# Replacements in a minibinder against a *Chryseobacterium lacus* META domain protein

A loop methionine, its flexible side chain within reach of both strand and loop residues of the binder, marks the site on this target, a META domain-containing protein from *Chryseobacterium lacus*. The binder is an 80-residue miniprotein. All structures and binding outcomes here are computed, and none is measured.

Target sequence, possibly a single domain of the protein: MKSFAMQLLLPLMLILMMNCNSQHNKDQLQKQWSLISFSDFDKTLLTKNNAYLNLIPKESAENQYSAYMGCNNLFLTAKFDSKGNVEFSDIGATMMYCENNMELEKNFISQIAEMKSYRIENQRLILADGQGNEMIFTTSEK

Starting binder: MELEFEVRDDDTTYVARVERDPDGKRLVMVIRATVEGGKQGVRFLLPLLDDPEEQERFVRARARRAVAYVDEAPPFNPYQ

Folding the sequences together gives this model.
Amino acid sequence: MKSFAMQLLLPLMLILMMNCNSQHNKDQLQKQWSLISFSDFDKTLLTKNNAYLNLIPKESAENQYSAYMGCNNLFLTAKFDSKGNVEFSDIGATMMYCENNMELEKNFISQIAEMKSYRIENQRLILADGQGNEMIFTTSEK
Amino acid sequence: MELEFEVRDDDTTYVARVERDPDGKRLVMVIRATVEGGKQGVRFLLPLLDDPEEQERFVRARARRAVAYVDEAPPFNPYQ
Repeated sequence: MKSFAMQLLLPLMLILMMNCNSQHNKDQLQKQWSLISFSDFDKTLLTKNNAYLNLIPKESAENQYSAYMGCNNLFLTAKFDSKGNVEFSDIGATMMYCENNMELEKNFISQIAEMKSYRIENQRLILADGQGNEMIFTTSEK
Repeated sequence: MELEFEVRDDDTTYVARVERDPDGKRLVMVIRATVEGGKQGVRFLLPLLDDPEEQERFVRARARRAVAYVDEAPPFNPYQ
């Protein structure tokens, strides 16, 4: 004989599992993403610069995110939809000068503005502009 | 396009300067606080629009939103 409490727990667990599946798709994006491939830049440079795109949400700033390519603090707005489209806007930077370390940042700012699509495969985020240019990121977060 | 204007937010005045990016495809806006003792500023990459009146409205609207980023920016040295 099943208790009344056990019968209520089963439907509640199913609801939570459905919500976890929906939240899992958002949680896949909402991480800090290390840049591992972009244009002709050497992967050693990307690693040494600690290059990243941070898509972790801020409570006070919906759709506003940060990035770092080795020098300035970068900021941008990003809107992702469920069909693999992305729009980047309001792209800005602080104004520090870092000798011998600005080309990656300059090229990132220019190219991120042109990115139109995204996909997530095997813990990689891939951004693309539809013209053959891609940025590939990875994360160890789950 | 070259444009320079003030933005006021409460008791603080900011100066925005907008110029074409060297490649000619976009605009760069630099916004600086003018208060004594600090050199804080940020830059933004803006789209280039066809209609000059729409372009100016767009630039001014973005500048008003961007001043919050200036307050949190580290000081910069304009001579480097």

That methionine is target M95. Just before it, target I91 and A93 form backbone hydrogen bonds with L45 and R43 on the binder's fourth strand. Binder V42, F44 and Y69 gather around target F75, while binder R26 and R62 form salt bridges with target E114 and D90, respectively. Each candidate is made from, and compared with, the parent, meaning the best design so far. Residues belong to the binder unless marked as the target's.

## L45W+A73E

L45 bonds to target I91 through its backbone, and loop residue A73 grazes target T94. Predicted affinity falls. W45 keeps the bond and lies against target I91, G92 and I109, while E73 gains a backbone hydrogen bond with target N73. However, the binder moves and R26 loses target E114, suggesting that accommodating the new side chains costs more than their contacts return.

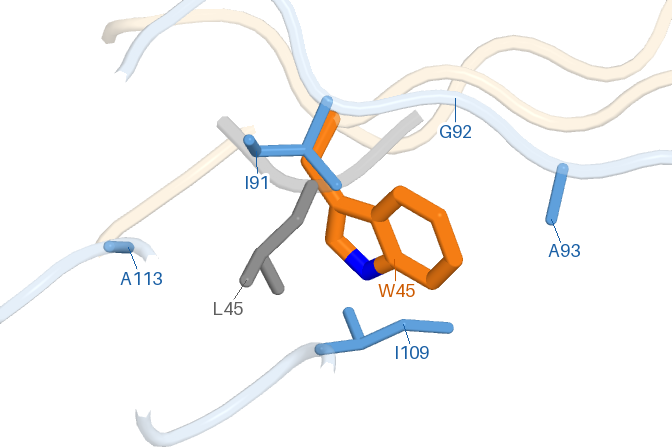
L45W beside target I91, G92 and I109, with the old side chain gray, the new one orange and target residues blue. The close-ups each come from a single predicted structure, whose polar contacts are dashed; the text follows the consensus of the predictions, so the two can differ.

## R26Q+Y69I

R26, on the third strand, touches target A113 and pairs with target E114. In the helix, Y69 hydrogen-bonds to target Q64 and rests on target F75. This candidate ranks far lower. Q26 disengages, and I69 touches both of the tyrosine's partners but has no hydroxyl to bond with. Either lost polar interaction could be responsible.

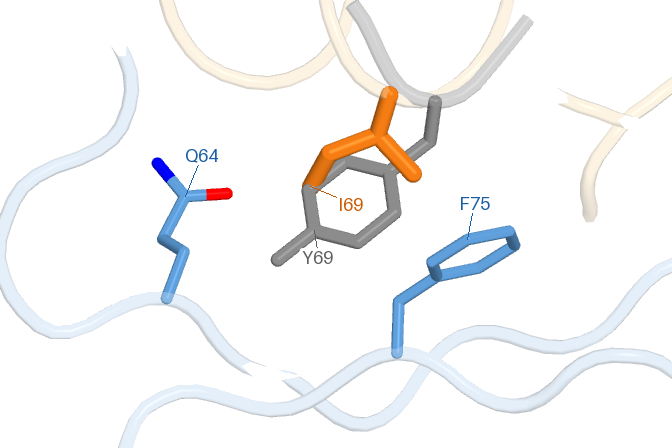
Y69I with target Q64 and F75, the parent superposed on the candidate's pose.

## L45A+Y69P

L45 pairs its backbone with target I91, while Y69 meets target Q64 and F75. Predicted affinity is much lower, and the binder cannot be placed reliably. Proline lacks the amide hydrogen that a helix uses and may distort it, although trimming L45 could also contribute.

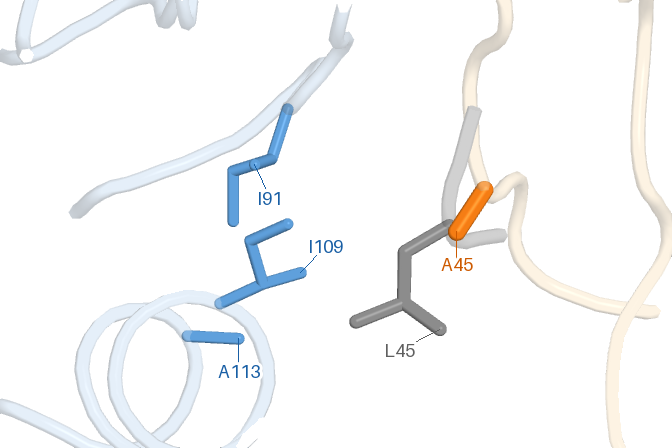
L45A near target I91, I109 and A113.

## V30W+F44Y

Third-strand V30 contacts target M95, and F44 nestles among target F75, D90, I91 and G92. The pair is predicted to weaken binding greatly. No dependable complex emerges. Both replacements add bulk where the surfaces already meet, so crowding is a plausible cause.

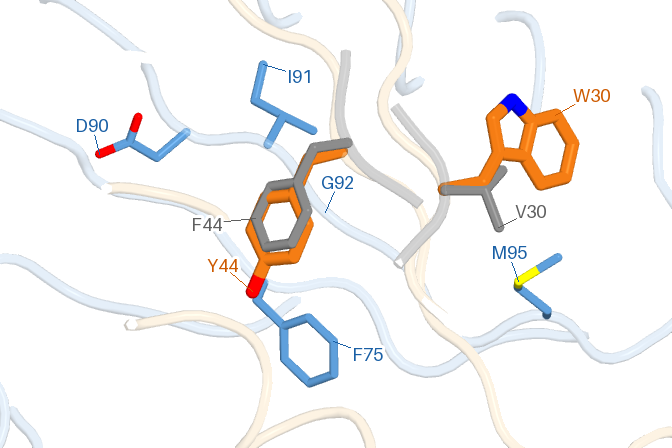
V30W+F44Y with target F75, D90, I91, G92 and M95.

## R26D+G41W

R26 offers a positive charge to target E114, and fourth-strand G41 brushes target T94 and M95. Predicted affinity falls sharply, leaving the binder's position uncertain. Aspartate may repel the target glutamate, and tryptophan may not fit where glycine sits.

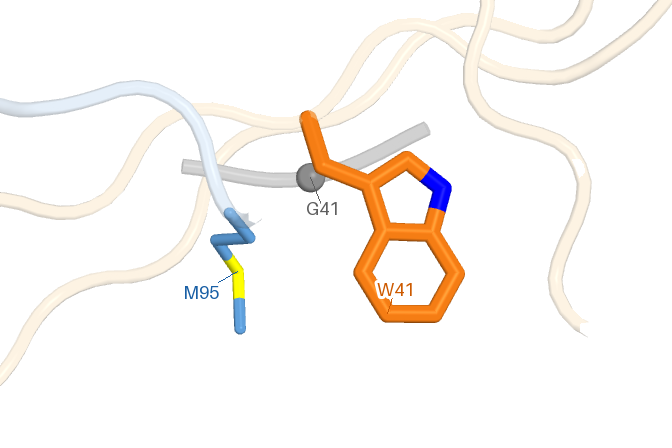
G41W next to target M95.

## R26Q+R43A

R26 meets target A113 and E114, while R43 bonds to the backbone of target A93 and leans on target A93 and M95. The candidate is predicted to bind worse. Q26 again disengages. A43 retains the backbone bond and target M95 but no longer packs against target A93, and binder F76 loses target M95. The missing salt bridge and thinner packing could each matter.

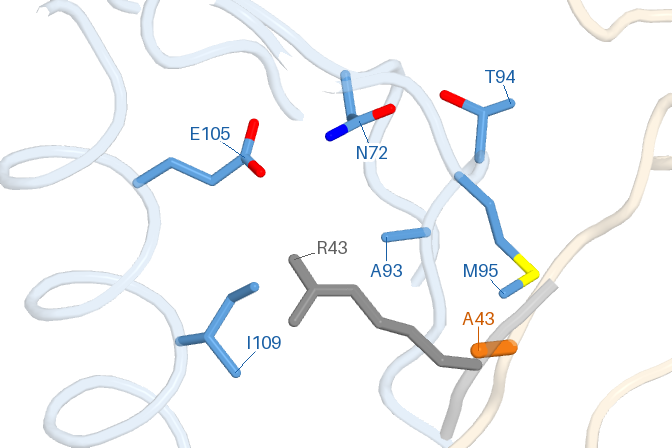
R43A among target A93, T94, M95 and E105.

## R62Y+Q80M

From the helix, R62 forms a salt bridge with target D90, and the terminal Q80 touches target Y97. Predicted affinity is far lower. Y62 still reaches target D90 but cannot complement its charge, and M80 finds no lasting partner. Losing the charge pair is a likely cause, though the terminal contact disappears with it.

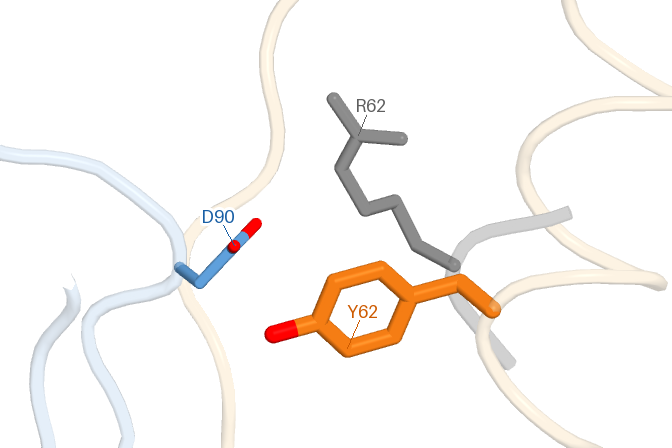
R62Y beside target D90.

## F44A+Q80L

The F44 ring spans target F75, D90, I91 and G92, while Q80 lies against target Y97. This candidate ranks much lower. A44 reaches only target F75, and L80 lets go. The binder settles differently, making new contacts but losing its polar links to target E114 and Q64. The ring probably helps set the orientation of the whole interface.

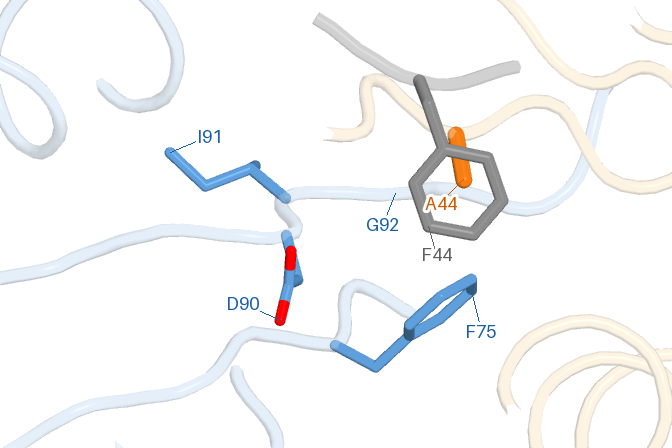
F44A with target F75, D90, I91 and G92.

## R62K+R65A

Both helix arginines lie near target D90, with R62 forming the salt bridge and R65 making only marginal contact. Predicted affinity rises, and this candidate becomes the parent. K62 preserves the bridge, while A65 stays clear of the target. A single positive side chain may serve this aspartate without the repulsion of a neighboring one, but neither replacement is tested alone.

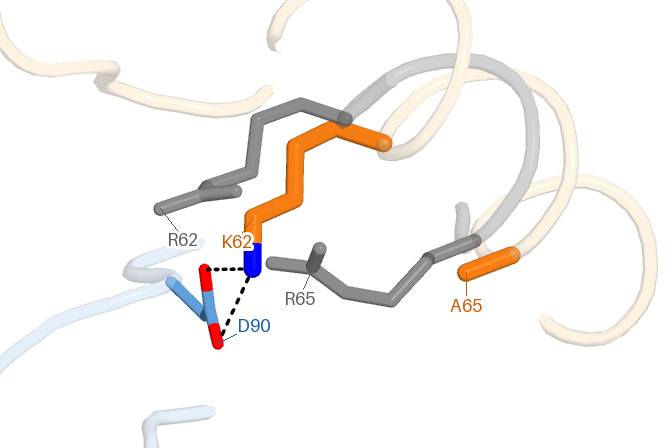
R62K+R65A near target D90.

## V30A+R43L

V30 rests against target M95, and R43 holds target A93 through packing and a backbone bond. Predicted affinity is essentially unchanged, so the parent stays. A30 nearly loses target M95, but L43 and R32 now contact it, and the backbone bond persists. The gains and losses around the methionine may cancel.

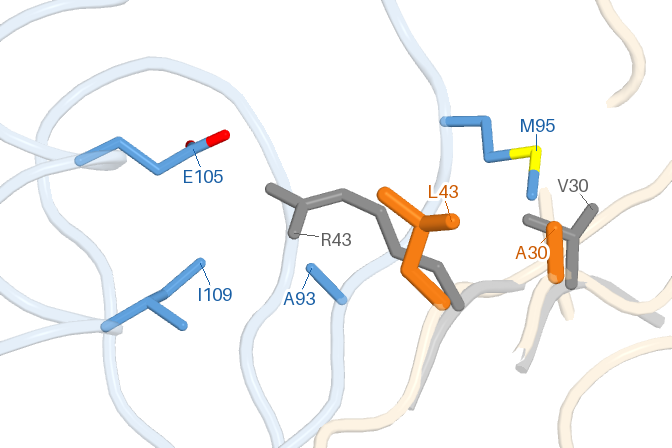
V30A+R43L with target A93, M95, E105 and I109.

## K62P+P74Q

K62 pairs with target D90, and loop residue P74 sits against target T94 and M96. The candidate is predicted to bind far worse, with no trustworthy placement on the target. Proline at 62 removes the charge and may kink the helix, while glutamine at 74 may loosen the loop.

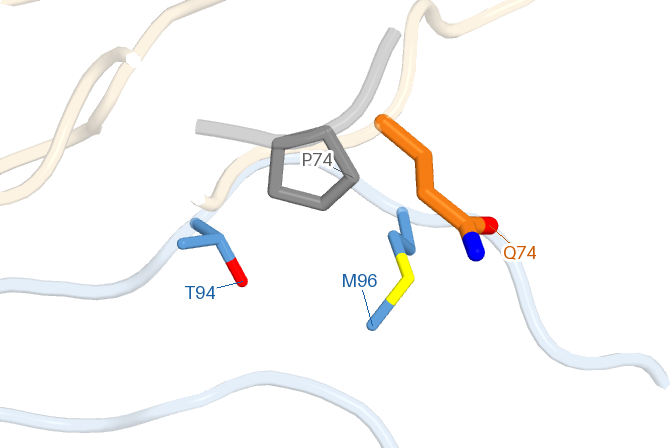
P74Q beside target T94 and M96.

## V30I+L45E

V30 touches target M95, and L45 shares a backbone bond with target I91. These replacements are predicted to weaken binding. Both interactions survive, but R26 loses target E114, V42 loses target F75 and F44 loses target D90. A carboxylate may be poorly suited to the nonpolar surroundings of target I91, unsettling the strand.

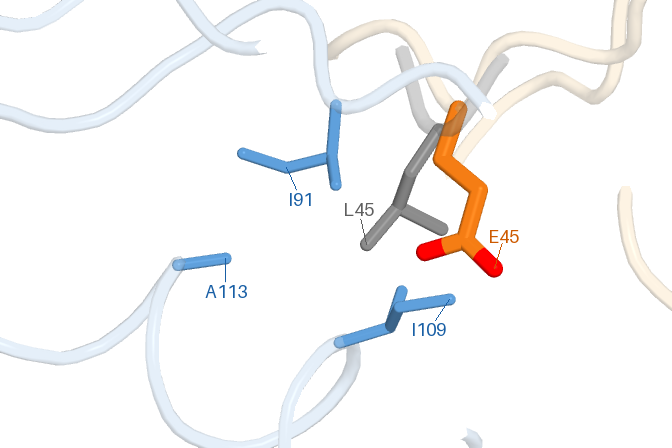
L45E near target I91, I109 and A113.

## F44Y+P74I

F44 lies between target F75 and target residues D90 to G92, while P74 covers target T94 and M96. Predicted affinity falls steeply. Y44 keeps only target G92, I74 merely skims target T94, and Y69 leaves target F75. Both candidates containing F44Y fare badly, hinting that the hydroxyl does not fit, though each carries another replacement.

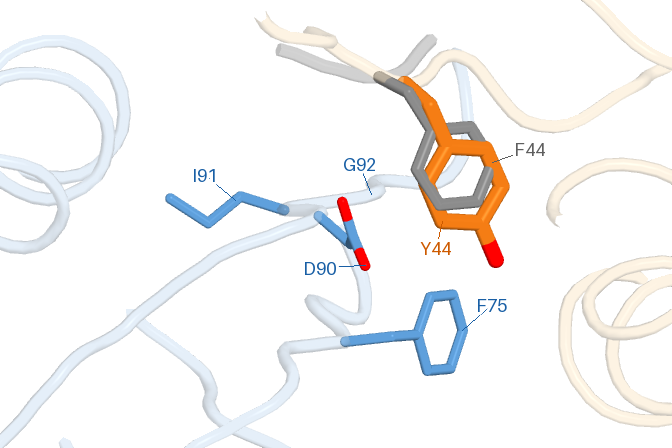
F44Y among target F75, D90, I91 and G92.

## R26M+V42I

R26 bridges to target E114, and fourth-strand V42 presses against target F75. The result ranks far lower, and its binding geometry is unresolved. Methionine cannot form the salt bridge, and isoleucine's extra carbon may crowd the strand, but there are no reliable contacts to distinguish these explanations.

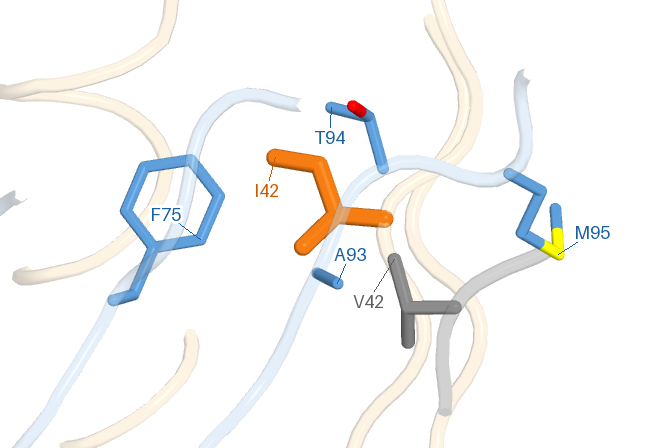
V42I with target F75, A93, T94 and M95.

## R43L+L45K

R43 and L45 make the backbone bonds to target A93 and I91. Predicted affinity is lower. Both bonds remain, L43 trades packing against target A93 for target M95, and K45 reaches target I109. The contacts do not explain the decline, although placing lysine's charge near the target isoleucines may be costly.

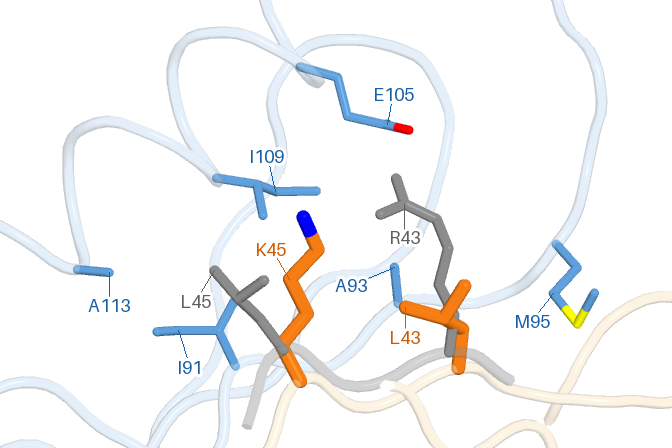
R43L+L45K with target I91, A93, M95 and I109.

## L45V+P74V

L45 is hydrogen-bonded to target I91, and P74 meets target T94 and M96. This pair is predicted to bind much worse. V45 keeps the backbone bond, but V74 comes away from the target. The binder repositions, gaining some contacts with target M95 while R26, F44 and F76 each lose one of their partners. Proline's rigid ring may be needed to shape the loop.

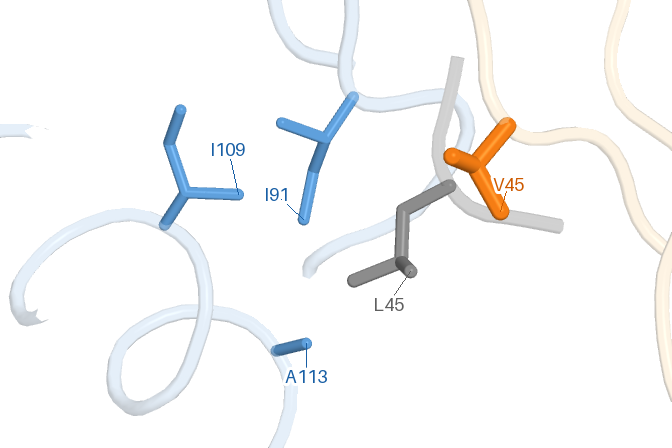
L45V beside target I91, I109 and A113.

## M29R+R43M

Third-strand M29 has no persistent contact with the target, while R43 both touches and hydrogen-bonds to target A93. The candidate ranks higher, and both replacements are carried forward. M43 keeps the interactions with target A93, R29 and I31 take over from V30 against target M95, and L45 now packs against target I91. R26 gives up target E114, which pairs with K25 in this design. Closer nonpolar packing may explain the gain, which cannot be assigned to either replacement alone.

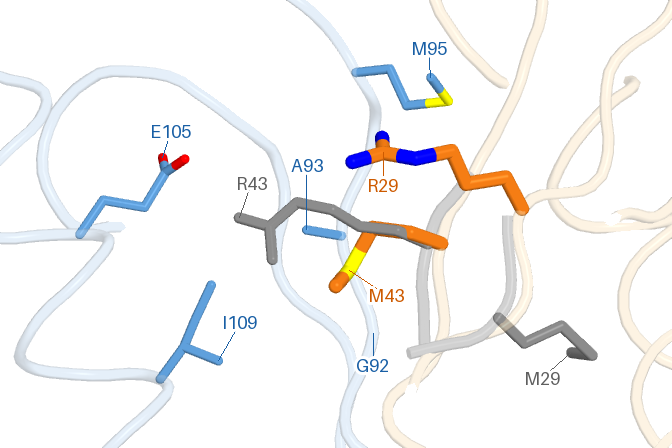
M29R+R43M with target G92, A93, M95, E105 and I109.

## I31A+G41A

Third-strand I31 lies against target M95, and G41 only lightly meets target T94 and M95. Predicted affinity falls. A31 loses its contact, although A41 gains packing and a backbone bond with target M95, which M43 also reaches. These additions apparently do not replace the isoleucine, or the methyl group at 41 carries its own cost.

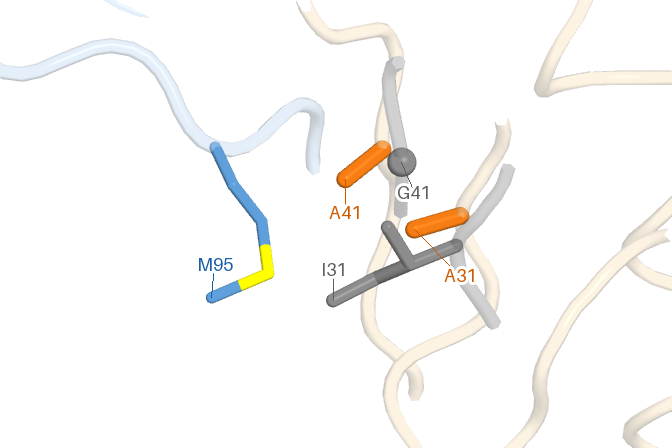
I31A+G41A around target M95.

## K25D+V28A

On the third strand, K25 forms a salt bridge with target E114, whereas V28 has no regular target partner. Predicted affinity is far lower. D25 loses the bridge, R29 and I31 separate from target M95, and L45 no longer packs against target I91. The reversed charge probably repels the glutamate, and the smaller residue at 28 may weaken the binder's own fold.

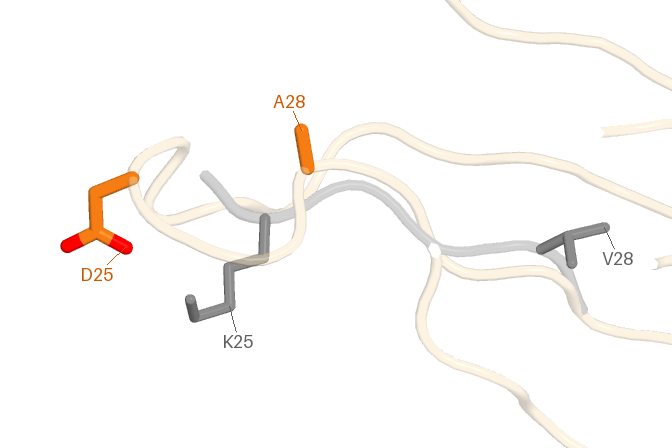
K25D+V28A, with the parent superposed on the candidate's pose.

## M29R+R43M+R62K+R65A

The best design overall combines R62K+R65A with M29R+R43M. Its predicted affinity is far higher than that of the starting binder, and its interface is modelled with confidence.

Final binder: MELEFEVRDDDTTYVARVERDPDGKRLVRVIRATVEGGKQGVMFLLPLLDDPEEQERFVRAKARAAVAYVDEAPPFNPYQ

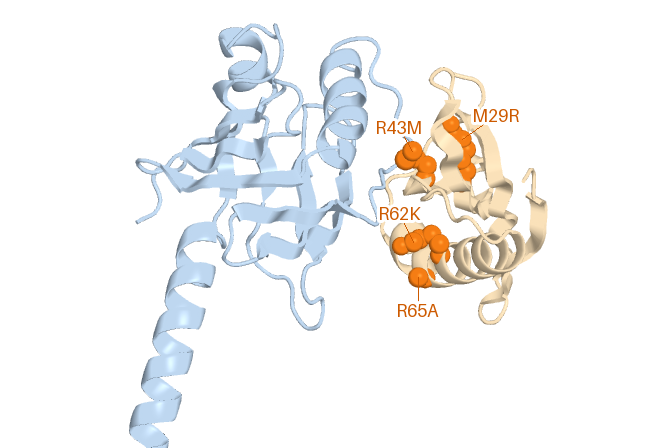
The final complex, with the target pale blue, the binder pale orange and side chains that differ from the start as orange spheres.

The predictions favor a binder strand whose backbone pairs with target A93 and I91 at positions 43 and 45, backed by closely fitted nonpolar side chains. V42 and F44 meet target F75, as does Y69, which also hydrogen-bonds to target Q64. Leucine suits position 45, against target I91 and I109. Position 43 appears more tolerant, keeping its backbone bond with each side chain tried. Target M95 is best surrounded, here by R29, I31 and F76, with P74 against the neighboring target T94 and M96.

At the edges, the predictions favor complementary charges: K62 for target D90, and K25 or R26 for target E114. The final design also pairs D23 with target K106, an interaction that no candidate tests directly.

Because the replacements come in pairs, preferences at single positions remain inferences. With that limit, the predictions argue against leaving the target's D90 or E114 without a positive partner, shrinking or hydroxylating F44, replacing P74, putting proline in the helix, or changing the size or charge of L45. Added contacts alone are a poor guide, since every candidate that gains them by shifting the binder ranks lower.